The site on this PP2C family protein-serine/threonine phosphatase from Segatella poses a problem of mixed chemistry. Hydrophobic side chains on its helices and strands lie among acids, lysines and amides, so a nanobody must cover greasy surface while finding partners for the polar groups it buries. Every structure and binding outcome here comes from computation, and none from experiment.

The target sequence is: MIDIKYCSQKGLCDTNQDFILCKQLQDGSCIAILADGMGGLQYGEIAAATVAQSIYKILAEHNSVDIRELLAKAFEQADIAVADKCKELCCKMGAAVTVLYIKDDTAYYAWQGNVRLYYKKEKGIHQLTEDHQKEGDNCTFLTRCVNGRGFRNPISIQETKISDMDLLFLCTDG

The starting nanobody is: DVQLQASGGGSVQAGGSLRLSCVASQNIELFELIGWYRQVPGSQRERVALIYGDLTASAGSVEGRFTISRDNAKNSIYLQMNNLKPEDSAVYYCRAPGTEDYWGQGTQVTVSS

In silico complex, binder last:
Amino acid sequence: MIDIKYCSQKGLCDTNQDFILCKQLQDGSCIAILADGMGGLQYGEIAAATVAQSIYKILAEHNSVDIRELLAKAFEQADIAVADKCKELCCKMGAAVTVLYIKDDTAYYAWQGNVRLYYKKEKGIHQLTEDHQKEGDNCTFLTRCVNGRGFRNPISIQETKISDMDLLFLCTDG
Amino acid sequence: DVQLQASGGGSVQAGGSLRLSCVASQNIELFELIGWYRQVPGSQRERVALIYGDLTASAGSVEGRFTISRDNAKNSIYLQMNNLKPEDSAVYYCRAPGTEDYWGQGTQVTVSS
Repeated sequence: MIDIKYCSQKGLCDTNQDFILCKQLQDGSCIAILADGMGGLQYGEIAAATVAQSIYKILAEHNSVDIRELLAKAFEQADIAVADKCKELCCKMGAAVTVLYIKDDTAYYAWQGNVRLYYKKEKGIHQLTEDHQKEGDNCTFLTRCVNGRGFRNPISIQETKISDMDLLFLCTDG
Repeated sequence: DVQLQASGGGSVQAGGSLRLSCVASQNIELFELIGWYRQVPGSQRERVALIYGDLTASAGSVEGRFTISRDNAKNSIYLQMNNLKPEDSAVYYCRAPGTEDYWGQGTQVTVSS
């Protein structure tokens, strides 16, 4: 069984607005979710938790064999949930999120934003995800996230074999 | 307007246990996200554990040792702290973020070596 680790840091903000979970399902599959919230005051933390909860419920309660389709559905439901929270709290909020679903020797990973998934093999560390962000003058900003306003592009979803990897880990940019 | 009252702190030797409580003045079912935070003098508050519905998450430094839970019938949120270490000494605050950001008054935990 491959080890899954988490790394969460404050960036330039004065609070950490992420939500992290790792759960093993009854069939032996593993789910790991790292959501990094965006929003003023308390709203980033609410958004991160909302996204993680919505995704987990879809993944944990499924009876489908198509994991890629399931991940796409989970992100759509998370976007709807954030939209509902935005209406309820009369504010804007969102989250960058990366989801890891491990079944047998295959890792399925889906993401929107700049939460990174890495693997370690021997002495090398390699990023599996590609950041959805742009560089500006002394700053970076997201080009994709879960914010209740729909997805301009299809959700990034990939899969890879993990039998020759030592470690998988999720990390926020910080 | 919601008020949160944190309690259950105290002094304990390393390896001991404590259970913190946070009682809300309104029905805690109104808050989907609730958490425990801690602060050492001169530092910023750091997140310790969160609960959203029945889904929980903990900081890596306390993973496996601290457990957050809620009891809707008692209108309370708890933090069970096991295998305490001196670096866990801090003032612990409960928090209920929603339309407003509500914080408890804090309860002191002191762990001696």

Numbering runs sequentially along each chain, without an antibody scheme. Each variant is made from the parent, the best design so far, and compared with it.

At the start, the nanobody's CDR2 lies across target F19 and the helix carrying T50 and Q53. Its CDR3 meets target Q42 and E45, CDR1 reaches target K85, and the framework adds polar contacts.

D54→V + G98→D + T99→P is expected to be a much weaker binder, and the starting design remains the parent. D54 in CDR2 only grazes target Q53, but G98 and T99 in CDR3 make backbone hydrogen bonds to target Q42. Proline lacks an amide hydrogen and aspartate restricts a backbone more than glycine, so either could upset this loop. The variant has no reliable modelled pose, however, and the cause stays open.

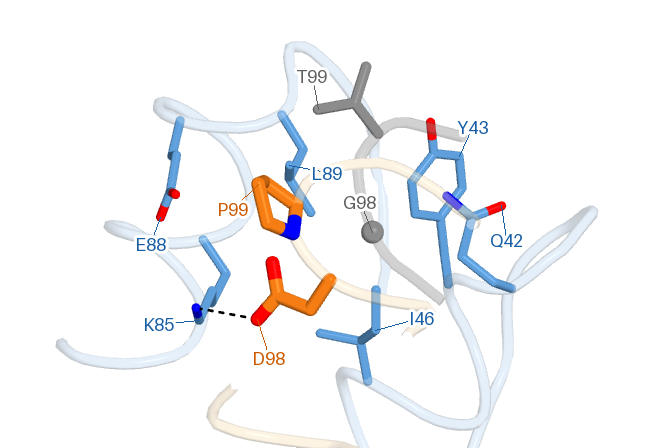
G98→D and T99→P near target Q42, Y43 and E88, with old side chains gray, new ones orange and target residues blue. These views use one predicted model apiece and draw its polar contacts as dashes; the text follows the consensus of the predictions, so the two can differ.

D54→Q alone is expected to leave binding about the same. A marginal contact with target Q53 gives way to no persistent contact, suggesting that the acid contributes little in this parent, which stays.

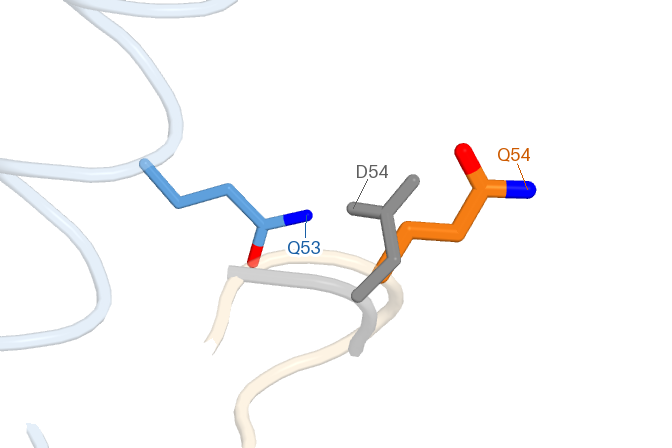
D54→Q beside target Q53.

E32→D + P97→A + T99→R is expected to be a stronger binder and becomes the parent. In CDR1, the shorter D32 keeps the salt bridge to target K85 and packs against it and I46, though it lies near the like-charged E88. A97 rests on target Q42 as proline did. R99 retains the backbone bond to Q42, adds one to target Y43, hydrogen-bonds to the backbone of E88 and packs against L89. Elsewhere, framework R47 gains a salt bridge to target E45, while binder L33 and Y52 lose some packing. Arginine's long reach is a plausible source of the gain, but no variant separates these mutations.

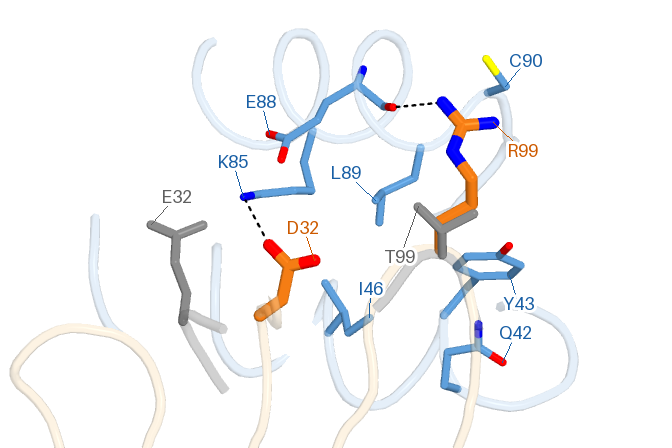
T99→R and E32→D among target Q42, Y43, I46, K85, E88 and L89.

With E100→N, no real change in binding is expected, and the parent stays. Acid and amide alike only brush target Q42, so this CDR3 side chain appears peripheral.

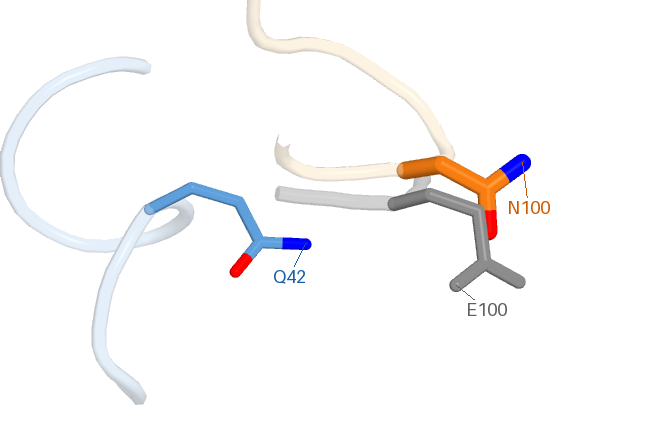
E100→N near target Q42.

G53→Q + E100→H is also expected to bind about as well as the parent and is not kept. The new CDR2 glutamine packs against and hydrogen-bonds to target Q53, which glycine hardly reached, while H100 remains marginal. An exposed hydrogen bond may do little more than replace one to water.

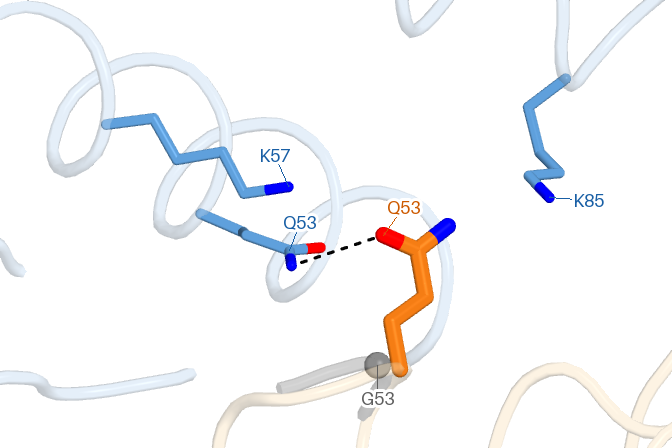
G53→Q with target Q53, K57 and K85.

G53→H is expected to be neither a stronger nor a weaker binder, so the parent holds. The ring only skims target Q53 and K85, which suggests spare room here.

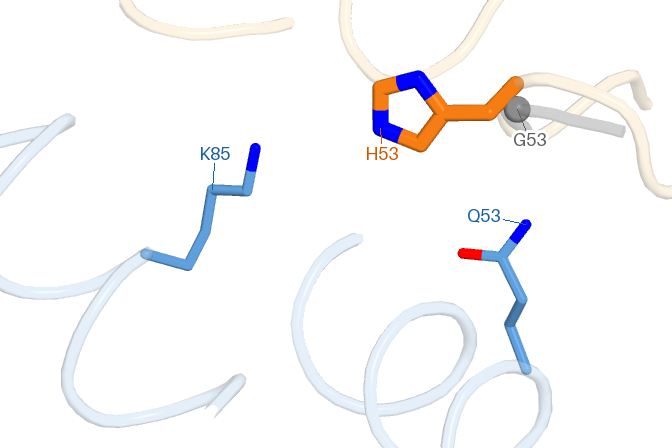
G53→H near target Q53 and K85.

R95→L + A97→L + G98→L is expected to be a far weaker binder and is dropped. In the parent these CDR3 residues supply a salt bridge to target E45, plus packing and a backbone bond at Q42. Leucine cannot pair with an acid and may crowd the loop, but with no dependable pose these explanations remain guesses.

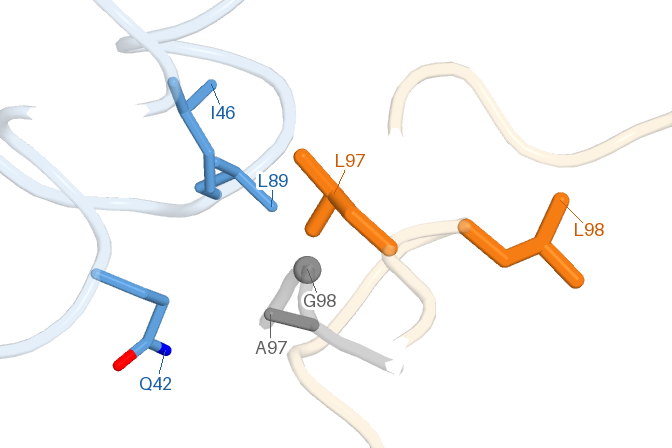
A97→L and G98→L near target Q42, I46 and L89.

G98→F by itself is expected to be a much weaker binder, leaving the parent in place. The ring packs against target E88 and L89, but the backbone bond to Q42 disappears, as does the packing of binder D32 on target K85. Bulk here probably pushes the loop out of position, at a cost the new packing cannot repay.

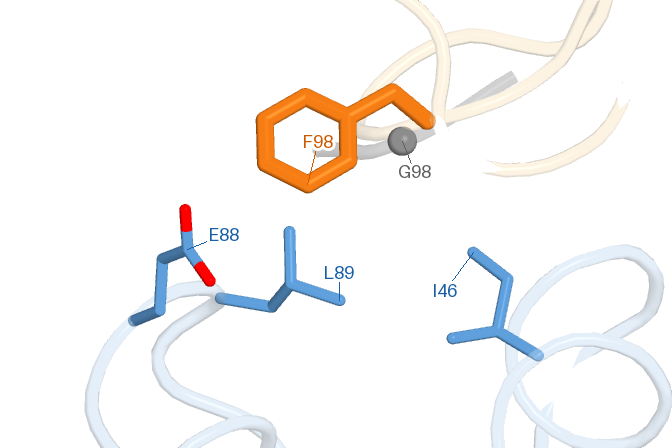
G98→F beside target I46, E88 and L89.

A57→S is expected to be a stronger binder and is carried forward. This CDR2 residue still packs against target F19 and now hydrogen-bonds to the backbone of I20. A small hydroxyl seems well suited to satisfying a strand's backbone at close range. Binder Y52 also regains F19, although L33 loses target I46 and R47 loses its bridge to E45.

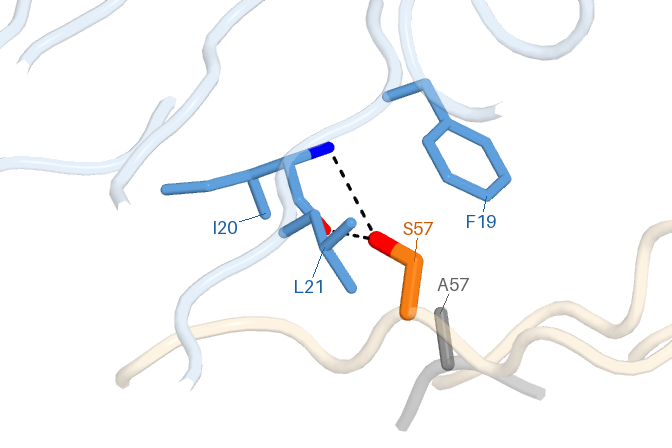
A57→S against target F19, I20 and L21.

For G98→S, binding is expected to be essentially unchanged, and glycine stays. Serine makes the backbone bond to target Q42, which glycine only grazes in this parent's model. The position apparently accepts a small side chain.

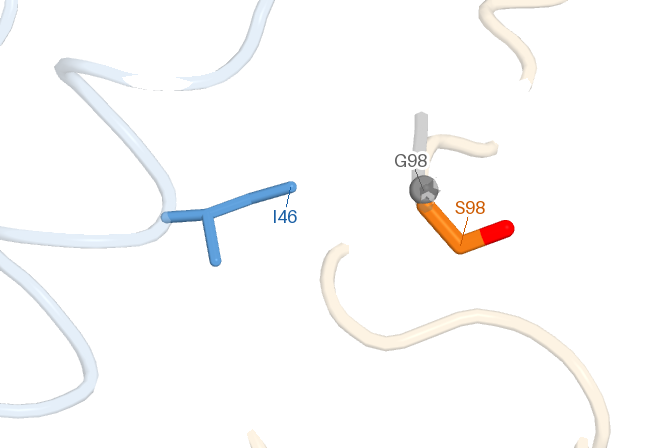
G98→S near target I46.

L50→I + Y52→T + D101→G is expected to match the parent and is not adopted. In CDR2, I50 covers target F19 as leucine did, and T52 keeps F19 and A49 but gives up tyrosine's contacts with T50 and Q53, including the hydrogen bond. In CDR3, G101 largely lets go of target Q42, and R99 leaves L89. The contacts do not explain why these losses cost so little.

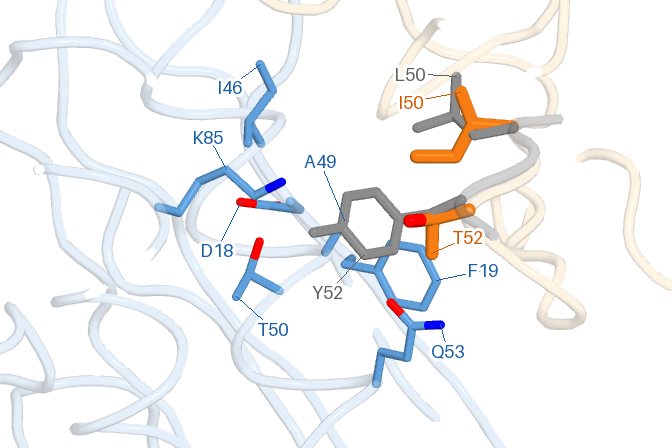
Y52→T and L50→I near target F19, A49, T50 and Q53.

L30→R + G53→D is expected to be a stronger binder and becomes the new parent. Position 30 in CDR1 has no lasting target contact before or after. D53 hydrogen-bonds to target Q53 and forms a salt bridge with K57, a pairing unavailable to the glutamine and histidine tried earlier. That may explain the gain, although an indirect effect of R30 cannot be excluded.

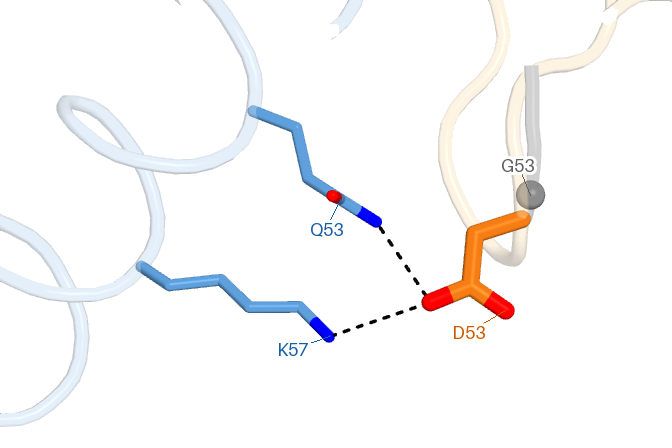
G53→D with target Q53 and K57.

A59→V + R95→I + G98→S is expected to be a far weaker binder, and the parent stands. No trustworthy pose emerges. Serine 98 was tolerated alone, so suspicion falls on removing the R95 salt bridge to target E45, or on enlarging A59, a CDR2 residue just touching target Y6.

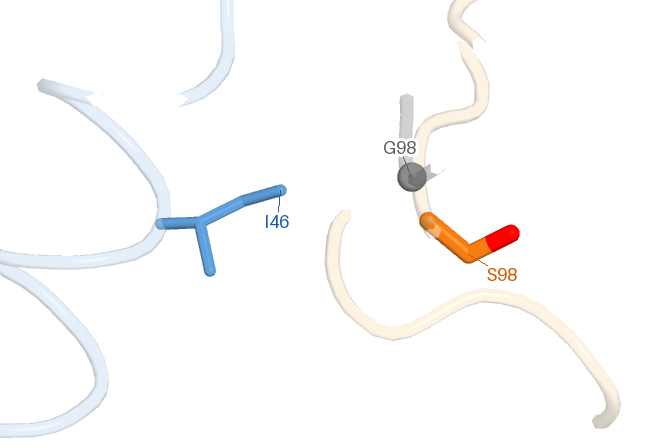
G98→S shown with target I46.

S57→I is expected to be a weaker binder, so serine stays. Isoleucine still packs against target F19 but cannot make the hydrogen bond to the I20 backbone, and binder Y52 slips off F19. Contacts gained by binder L33, R47 and D54 do not appear to compensate. With the alanine comparison, this points to the value of a small hydroxyl.

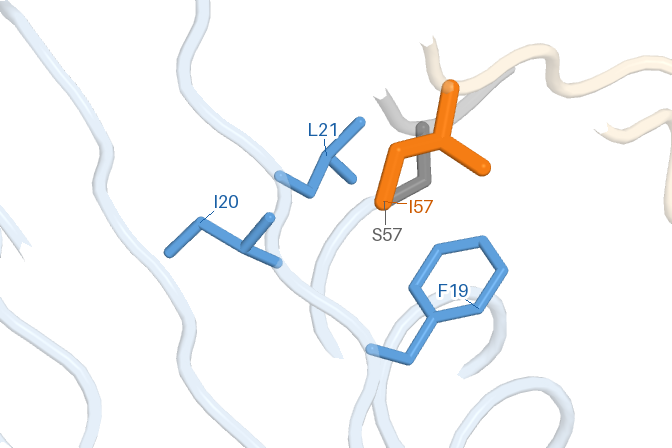
S57→I against target F19, I20 and L21.

L33→M + Y52→F + S58→N is expected to be a weaker binder and is set aside. M33 in CDR1 adds target I46 to its packing on E45. F52 keeps the ring contacts but loses the hydrogen bond to target T50, and N58 in CDR2 loses serine's backbone bond to target Y6. Binder D32 also loses packing on target K85, while R99 gains a backbone bond to Y43. Since the T50 bond was lost earlier without evident cost, the Y6 bond is a reasonable suspect, though it is not tested alone.

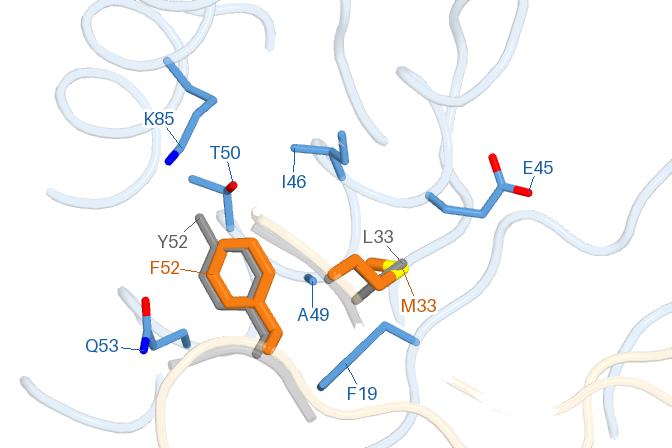
Y52→F and L33→M near target F19, E45, I46 and T50.

A59→Y is expected to be a much weaker binder and is not kept. Where alanine just touches target Y6, tyrosine packs against D18, F19 and I20 and hydrogen-bonds to the D18 backbone. Binder R47 and D53 gain contacts too. These additions do not explain the result, though strain from fitting the ring is possible.

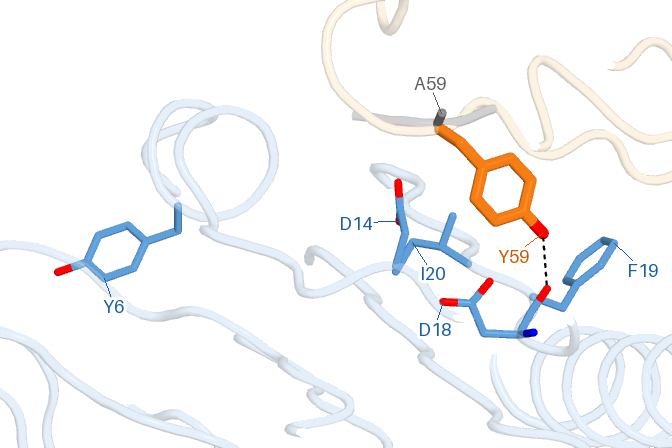
A59→Y among target Y6, D18, F19 and I20.

D53→K + G98→S is expected to bind about as strongly as the parent, which is retained. S98 keeps the backbone bond to target Q42. K53 packs against target Q53 but gives up the hydrogen bond and the bridge to K57. Such tolerance of charge reversal cautions against crediting that bridge with the earlier gain.

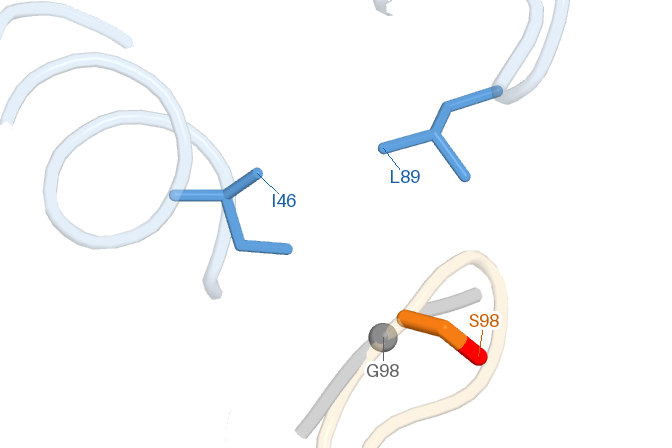
G98→S near target I46 and L89.

The best design overall carries L30→R + E32→D + G53→D + A57→S + P97→A + T99→R. It has a confidently modelled interface and is expected to be a much stronger binder than the starting nanobody.

Its sequence is: DVQLQASGGGSVQAGGSLRLSCVASQNIERFDLIGWYRQVPGSQRERVALIYDDLTSSAGSVEGRFTISRDNAKNSIYLQMNNLKPEDSAVYYCRAAGREDYWGQGTQVTVSS

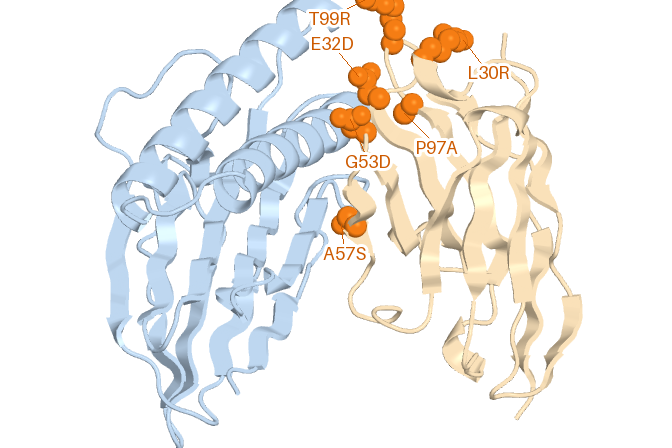
The whole final complex, with the target pale blue, the binder pale orange and side chains that differ from the start as orange spheres.

The predictions favor a binder that covers target F19 and its neighbours with hydrophobic side chains at 50, 52 and 55, although 52 can be smaller. Serine 57 suits the target's I20 backbone, with binder 58 and 60 making backbone bonds to target Y6. In CDR3, they favor a glycine or serine at 98 by target Q42, and arginines at 95 and 99 facing target E45 and E88, though neither arginine is tested alone. An acid at 32 pairs with target K85, while binder 53, 54 and 100 accept varied polar residues. The things to avoid are large rings at 59 or 98, isoleucine at 57 and, more tentatively, a hydrophobic replacement for R95.